The target is a peptidase inhibitor from Streptomyces, and the sequence shown may be a single domain of that protein. The site considered here is a patch of loops and adjoining strands, rich in asparagine and bearing both acidic and basic side chains. The binder is a 113-residue nanobody.

Target sequence: MKRKLALATGALSLSVTALVGFGPTAQADNGACPANSFCLFQHDNYEGGRAVFTKTTRHLGDHKFSNGVKVGDNASSMINNMGKAVALYEHGDCTGKHYNAAKESSDRDFSNNGFDNIASCLVVS

Starting design: DVQLQASGGGSVQAGGSLRLSCVASQNVPHFIGVGWYRQVPGSQRERVALIDDDSTDYAGSVEGRFTISRDNAKNSIYLQMNNLKPEDSAVYYCRAIKKQLYWGQGTQVTVSS

Co-folded model of the target and the binder:
Amino acid sequence: MKRKLALATGALSLSVTALVGFGPTAQADNGACPANSFCLFQHDNYEGGRAVFTKTTRHLGDHKFSNGVKVGDNASSMINNMGKAVALYEHGDCTGKHYNAAKESSDRDFSNNGFDNIASCLVVS
Amino acid sequence: DVQLQASGGGSVQAGGSLRLSCVASQNVPHFIGVGWYRQVPGSQRERVALIDDDSTDYAGSVEGRFTISRDNAKNSIYLQMNNLKPEDSAVYYCRAIKKQLYWGQGTQVTVSS
Repeated sequence: MKRKLALATGALSLSVTALVGFGPTAQADNGACPANSFCLFQHDNYEGGRAVFTKTTRHLGDHKFSNGVKVGDNASSMINNMGKAVALYEHGDCTGKHYNAAKESSDRDFSNNGFDNIASCLVVS
Repeated sequence: DVQLQASGGGSVQAGGSLRLSCVASQNVPHFIGVGWYRQVPGSQRERVALIDDDSTDYAGSVEGRFTISRDNAKNSIYLQMNNLKPEDSAVYYCRAIKKQLYWGQGTQVTVSS
């Protein structure tokens, strides 16, 4: 029995559709975190939908990631590009279990801190 | 702005090795989310390997065979790919985040049996 390699990927990899002259639109739903902002991401490793915050925000269940998914109880990673610490809370009224994001920090996987899919409030110090 | 230039792809027989390189256009002392992704036509781009300070993360399908590393003096990120299999054939992209998300141009890896 011969193993066969499909070479169809070669032409598409060089299609330059991802590379040639494209504007910033290729990052519409998965970007970095702006300066002076706190960002939550739906999946670990800063993947999935993104939500951007600049101030204390309660009831994250009323907010949506860039892809339309509800933020509350669905965030798995964060980037804190604020010059201030941000506290995340389990409940929308900023009570319950909490997680402290130091200024200028990031966490690629909230599950390493027992906080995956938990955040429902954020408080900027 | 930052530009990422990926290179080092090519064709190799199954069991062979390749080393991918990604060079940043400026010093990158504080990039996060640094690593390699790959994409086969018709599929979504998938994570291969990430490096964050001294911590690494690998897709299960490549763990033990691929090694990610970086050289801050050369503004470069590397992916050493050993014991390559036909299912590793894809376009490989490097990624980095510094406020904005940056992707390198793809480099094709083709593994023949």

Residues are numbered sequentially along each chain, not by an antibody scheme. Every structure and every effect on binding described here is computed, and none is measured. The starting design has no reliably predicted position on the target, and it serves as the best design so far until a mutant outranks it.

## Mutant 1: positions 52 and 101

With Asp52 changed to Lys in CDR2 and Leu101 to Val in CDR3, the binder ranks worse than the starting design. The first mutation reverses a charge, and the second shortens a hydrophobic side chain. Neither design settles on the target, so no contacts explain the difference, and the starting design is retained.

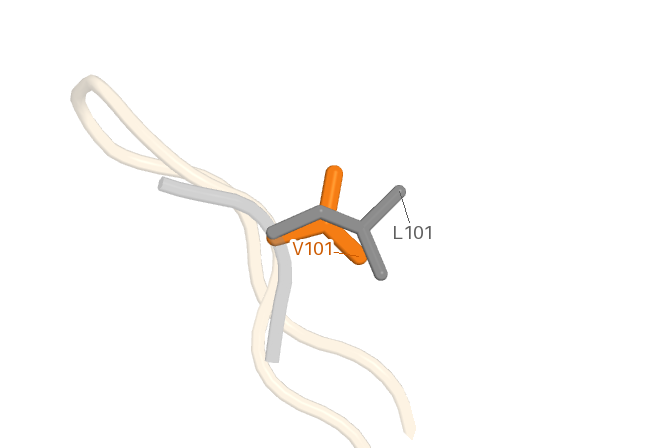
Leu101 to Val, with no target residue near enough to draw; close-ups show the old side chain in gray, the new one in orange and target residues in blue. In every panel, a dashed line is a polar contact in that particular model; the discussion ignores those that don't recur across predictions.

## Mutant 2: positions 33, 95 and 97

Changing Gly33 to Thr in CDR1, along with Arg95 to Trp and Ile97 to Arg in CDR3, gives a poorer predicted binder. These mutations add bulk and move a positive charge along CDR3. The binding mode remains uncertain, so the loss cannot be traced to any contact, and all three are dropped.

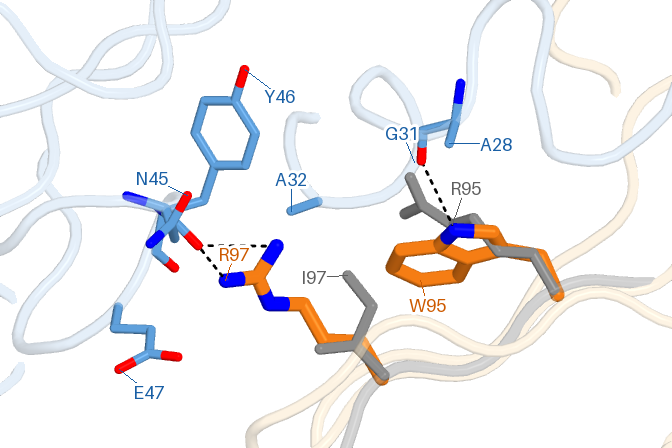
Ile97 to Arg and Arg95 to Trp, with target Gly31, Ala32, Asn45, Tyr46 and Glu47.

## Mutant 3: positions 32, 101 and 102

Ile32 to Val in CDR1, combined with Leu101 to His and Tyr102 to His in CDR3, leaves the ranking about the same. A slightly smaller CDR1 side chain and a more polar CDR3 still yield no dependable pose. The starting design stays in place.

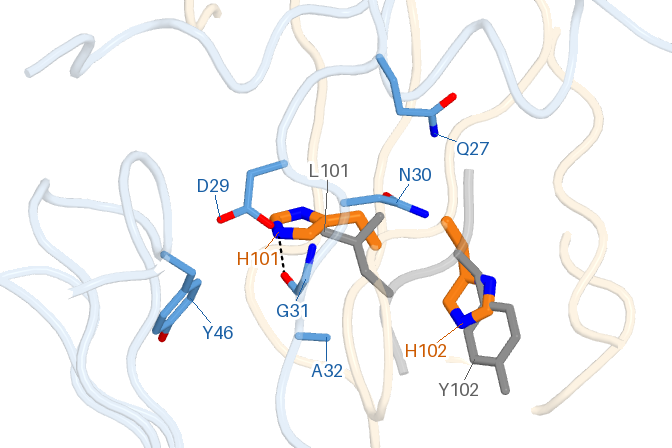
Leu101 to His and Tyr102 to His, with target Asp29, Asn30, Gly31, Ala32 and Tyr46.

## Mutant 4: positions 55 and 97

The mutant carrying Ser55 to Gly in CDR2 and Ile97 to Leu in CDR3 ranks worse. Glycine removes a hydroxyl and loosens the backbone, while leucine only moves the branch point of the side chain. With no defined interface to inspect, the cause is unknown, and neither mutation is kept.

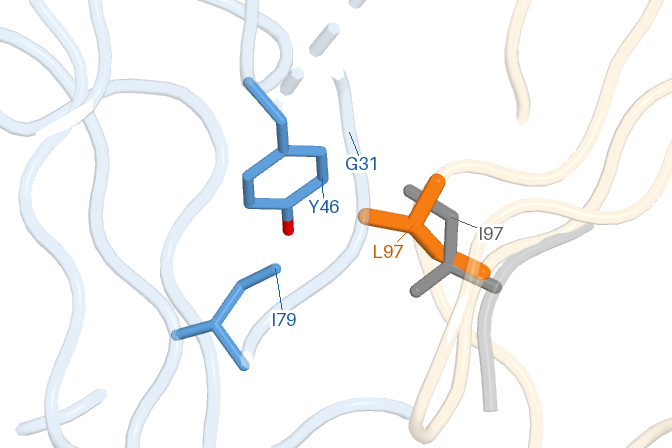
Ile97 to Leu, with target Gly31, Tyr46 and Ile79.

## Mutant 5: positions 54 and 101

Asp54 to Gln in CDR2 and Leu101 to Asn in CDR3 together make a far better predicted binder. The nanobody now takes up a defined position. Its Gln54 hydrogen-bonds to the backbone of target Ser106, and its Asn101 forms hydrogen bonds with target Asn30, including a backbone-to-backbone pairing.

Both new side chains are neutral amides, which plausibly suit a surface with exposed polar groups, although their separate contributions are unknown. This mutant becomes the best design so far.

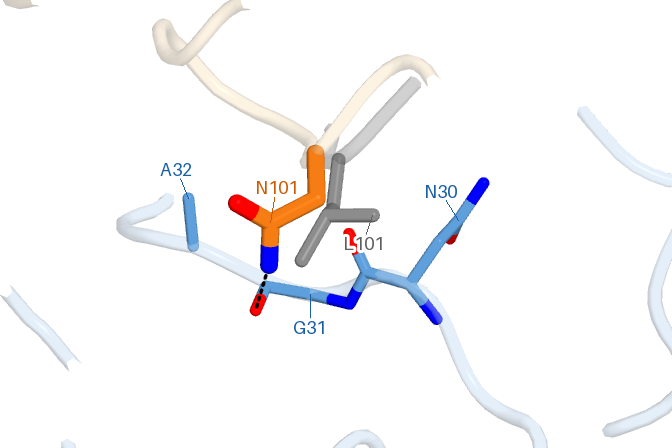
Leu101 to Asn, with target Asn30, Gly31 and Ala32.

## Mutant 6: positions 52 and 56

When Asp52 is changed to Gly and Thr56 to Arg, both in CDR2, the design ranks far worse. In mutant 5, binder Asp52 hydrogen-bonds to target Tyr46 and lies against target Arg108, while the backbone of binder Thr56 hydrogen-bonds to that same arginine. The new mutant has no stable predicted pose.

Removing a carboxylate and adding a positive charge beside Arg108 probably makes CDR2 a poor electrostatic match. Mutant 5 remains the best design so far.

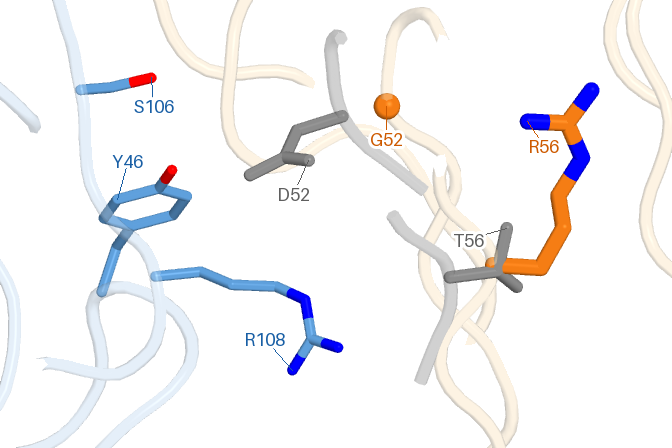
Asp52 to Gly and Thr56 to Arg, with target Tyr46, Ser106 and Arg108.

## Mutant 7: positions 32, 100 and 101

Ile32 to His in CDR1, with Gln100 to Glu and Asn101 to Phe in CDR3, ranks better than mutant 5. Binder Ile32 rests against target Tyr46 and Ile79. His32 keeps the Ile79 contact, reaches target Ser105 and Ser106, and hydrogen-bonds to target Asn81, as a ring that is both flat and polar can.

Binder Phe101 preserves the backbone pairing with target Asn30 and lays its ring against Asn30, Gly31, Ala32 and Tyr46. Binder Glu100 gives up the hydrogen bond that Gln100 makes to Asn30 and only grazes that loop.

The nanobody also shifts. Its Asp52 gains a salt bridge with target Arg108, and its Lys98 gains a salt bridge with target Glu104 and a backbone hydrogen bond to Asn81. Contacts from binder Tyr37 to target Glu47 and from binder Arg47 to target Asn45 are lost. The gain may owe as much to this rearrangement as to any one side chain, and all three mutations are carried forward.

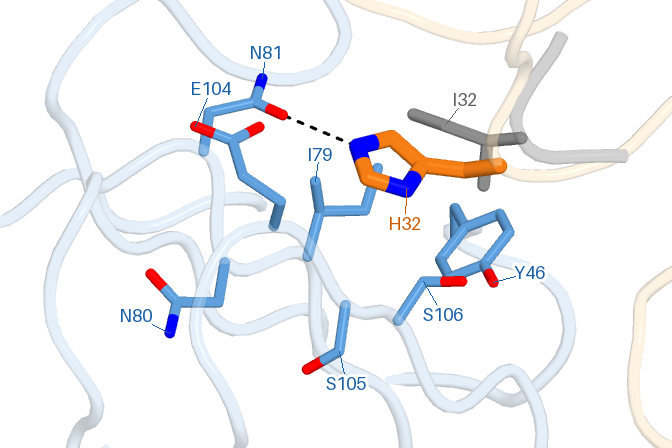
Ile32 to His, with target Tyr46, Ile79, Asn81, Ser105 and Ser106.

## Mutant 8: positions 98 and 100

Two CDR3 mutations, Lys98 to His and Glu100 to Gly, produce a far poorer predicted binder. His98 loses both the salt bridge to target Glu104 and the backbone hydrogen bond to Asn81, and merely brushes the target. Gly100, like the glutamate it replaces, makes little contact.

As the pose moves, binder Lys99 loses its backbone pairing with target Ala32, and binder Phe101 no longer packs against Asn30. A shorter, largely neutral histidine is probably a poor partner for Glu104, though glycine may also loosen the loop. Mutant 7 is retained.

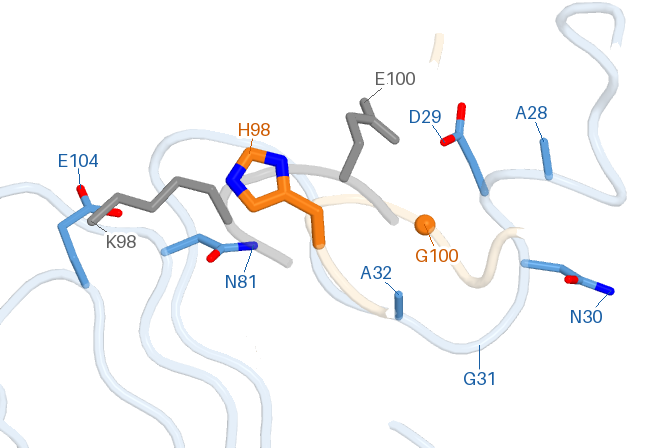
Lys98 to His and Glu100 to Gly, with target Asp29, Ala32, Asn81 and Glu104.

## Mutant 9: positions 52 and 98

Asp52 to Ser paired with Lys98 to Gln ranks far worse. These mutations neutralize the binder's partners for target Arg108 and Glu104, and the nanobody can no longer be placed with confidence. Both replacements can form hydrogen bonds, which suggests that polarity alone does not substitute for charge at one or both positions. Neither is kept.

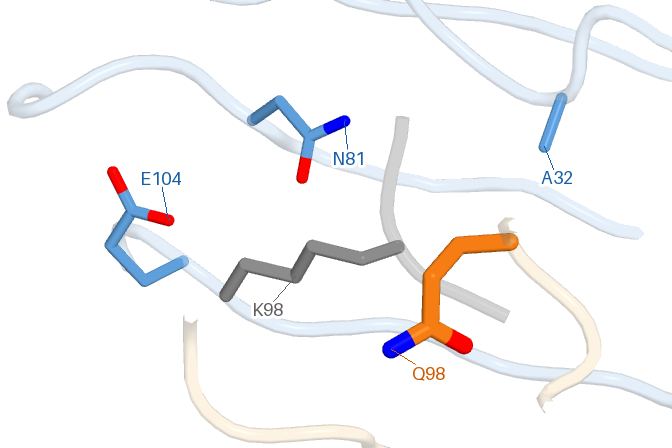
Lys98 to Gln, with target Ala32, Asn81 and Glu104.

## Mutant 10: positions 32, 52 and 98

Changing His32 to Tyr, Asp52 to Trp and Lys98 to Ile gives a much poorer predicted binder. The side chains that pair with target Arg108 and Glu104 become hydrophobic, and a larger ring replaces the histidine that hydrogen-bonds to target Asn81. No clear pose survives. Lost charge pairing and crowding are both plausible causes, and mutant 7 stays the best design so far.

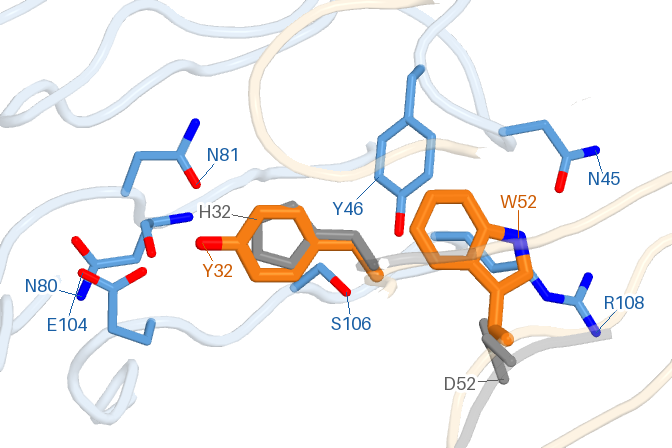
His32 to Tyr and Asp52 to Trp, with target Tyr46, Asn81, Ser106 and Arg108.

## Mutant 11: positions 57 and 101

With Asp57 changed to Ala in CDR2 and Phe101 to Val in CDR3, the design ranks worse. Binder residue 57 hardly reaches target Arg108 in either form. Val101 still meets target Gly31 and Ala32, but loses the packing against Asn30 and Tyr46 and the backbone pairing with Asn30.

The pose adjusts, and binder Lys99 loses its backbone bonds to target Ala32 and Cys33. In exchange, binder Lys98 pairs with Cys33, binder Ile97 touches Gly31, and binder His30 touches Glu104. The small, branched valine seems to hold CDR3 less well than the aromatic ring, although losing the charge near Arg108 may contribute. Both mutations are discarded.

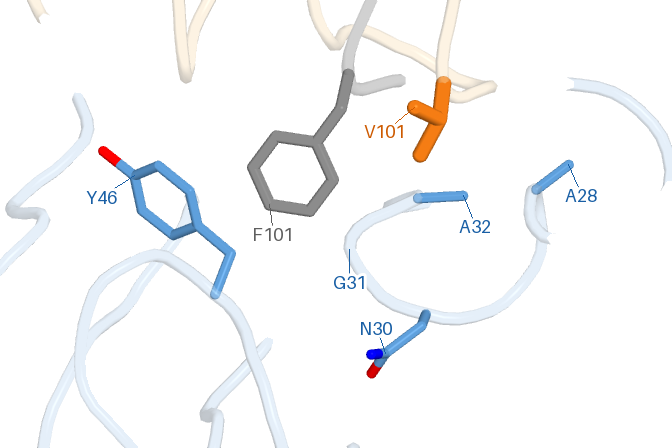
Phe101 to Val, with target Asn30, Gly31, Ala32 and Tyr46.

## Mutant 12: positions 50 and 52

Leu50 to Arg and Asp52 to Arg, both in CDR2, yield a design that ranks far worse. In mutant 7, binder Leu50 packs against target Asn45 and binder Asp52 pairs with target Arg108. With both replaced, the binding mode becomes undefined. Two long, positive side chains would be expected to repel Arg108 and may crowd the interface, and mutant 7 is kept.

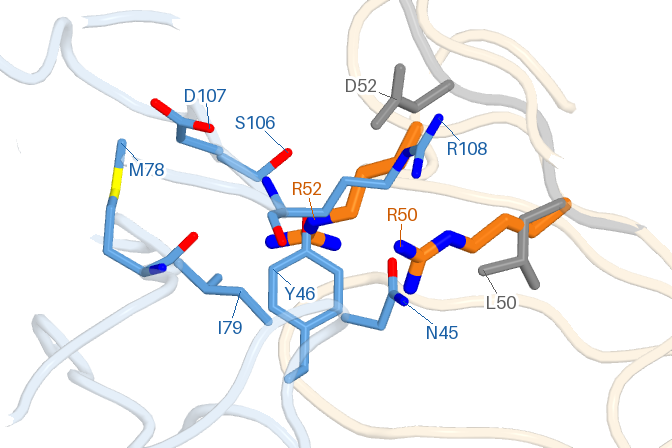
Leu50 to Arg and Asp52 to Arg, with target Asn45, Tyr46 and Arg108.

## Mutant 13: positions 53 and 99

Asp53 to Asn in CDR2, together with Lys99 to Tyr in CDR3, makes a better predicted binder. Binder residue 53 has no consistent target contact before or after. Binder Tyr99 keeps the lysine's backbone hydrogen bonds with target Ala32 and Cys33 and its packing against Ala35, and additionally packs against Asn81.

The broader aromatic surface is the likelier source of the gain, but an indirect effect of neutralizing residue 53 cannot be excluded. With both mutations, this becomes the best design so far.

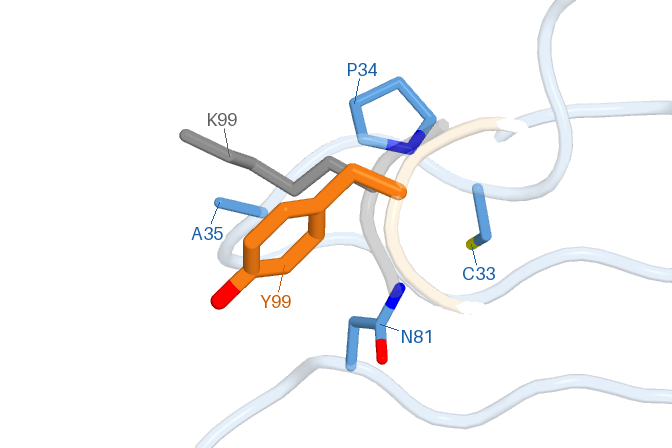
Lys99 to Tyr, with target Cys33, Pro34, Ala35 and Asn81.

## Mutant 14: positions 55 and 98

Ser55 to Gly combined with Lys98 to Arg ranks about level with mutant 13. Binder Arg98 preserves the salt bridge to target Glu104 and the backbone hydrogen bond to Asn81, consistent with positive charge being important here. Gly55 loses the serine's hydrogen bond to target Arg108.

In the shifted pose, binder Asp52 packs against Arg108, and binder Gln54 contacts and hydrogen-bonds to target Asp107, which may offset that loss. Mutant 13 is retained.

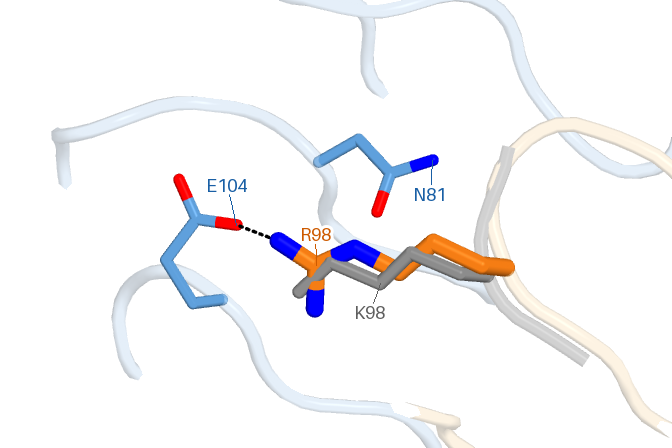
Lys98 to Arg, with target Asn81 and Glu104.

## Mutant 15: positions 55, 57 and 98

Making Ser55 to Gly, Asp57 to Thr and Lys98 to Arg in mutant 13 leaves predicted binding essentially unchanged. Gly55 again lacks the hydrogen bond to target Arg108, and Arg98 again holds target Glu104 and Asn81. Binder Thr57 packs against Arg108, which the aspartate only skims. Comparison with mutant 14 indicates that this contact adds little, and the mutations are not adopted.

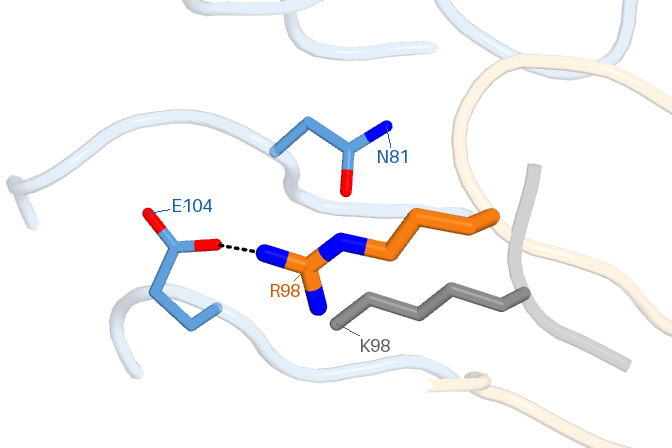
Lys98 to Arg, shown beside target Asn81 and Glu104.

## Mutant 16: positions 57 and 98

Asp57 to Thr with Lys98 to Arg ranks far worse than mutant 13. The pose shifts, and binder Thr57 now hydrogen-bonds to target Asn45. Binder Arg98 keeps its salt bridge to Glu104 but loses the backbone bond to Asn81, and binder Phe101 loses its backbone pairing with Asn30.

This mutant differs from mutant 15 only in having serine at position 55, so glycine there may let CDR2 accommodate the other changes without displacing CDR3. The salt bridge evidently does not suffice by itself, and both mutations are dropped.

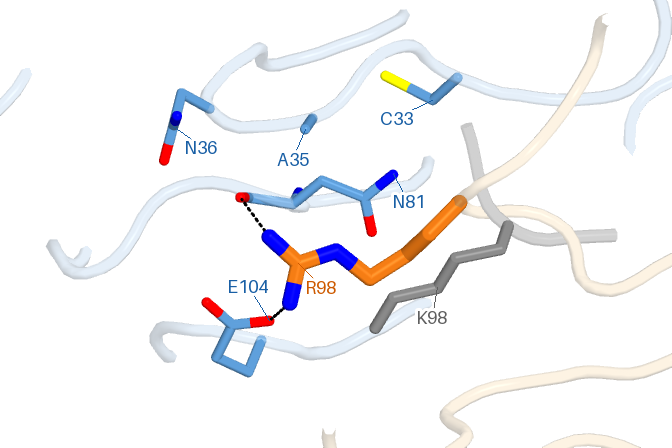
Lys98 to Arg, with target Cys33, Ala35, Asn81 and Glu104.

## The resulting design

Mutant 13 is the best design overall. It ranks far better than the starting design, and its interface is predicted with confidence. Relative to the start, it carries Ile32 to His, Asp53 to Asn, Asp54 to Gln, Lys99 to Tyr, Gln100 to Glu and Leu101 to Phe.

Final design: DVQLQASGGGSVQAGGSLRLSCVASQNVPHFHGVGWYRQVPGSQRERVALIDNQSTDYAGSVEGRFTISRDNAKNSIYLQMNNLKPEDSAVYYCRAIKYEFYWGQGTQVTVSS

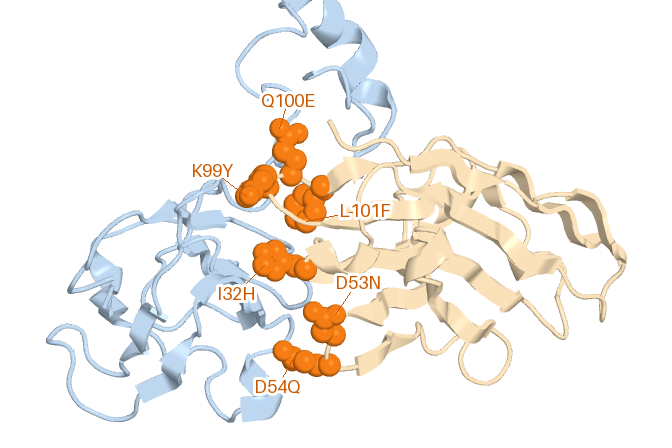
The whole final complex, with the target in pale blue, the binder in pale orange and side chains that differ from the start as orange spheres.

## What the predictions favor

The predictions favor a binder that answers the target's charges: an acidic residue at position 52 for target Arg108, and a long, basic one at position 98 for target Glu104. Lysine is the safer choice at 98, since arginine is tolerated only in the mutants that also carry Gly55. Binder Ser55 and Thr56 add hydrogen bonds to Arg108.

In CDR3, they favor backbone pairing with target Asn30, Ala32 and Cys33, supported by aromatic side chains at positions 99 and 101 and by Ile97 against target Tyr46. At binder position 32, histidine offers both packing against target Ile79, Ser105 and Ser106 and a hydrogen bond to Asn81. Binder Leu50 and framework Arg47 cover target Asn45, and Arg47 also forms a salt bridge with target Glu47.

The changes to avoid are removing the charge at 52 or 98, placing positive side chains in CDR2 near Arg108, putting valine at 101, and combinations that pull the CDR3 backbone from its partners. Because every mutant changes several residues, these preferences are inferred from patterns across the series.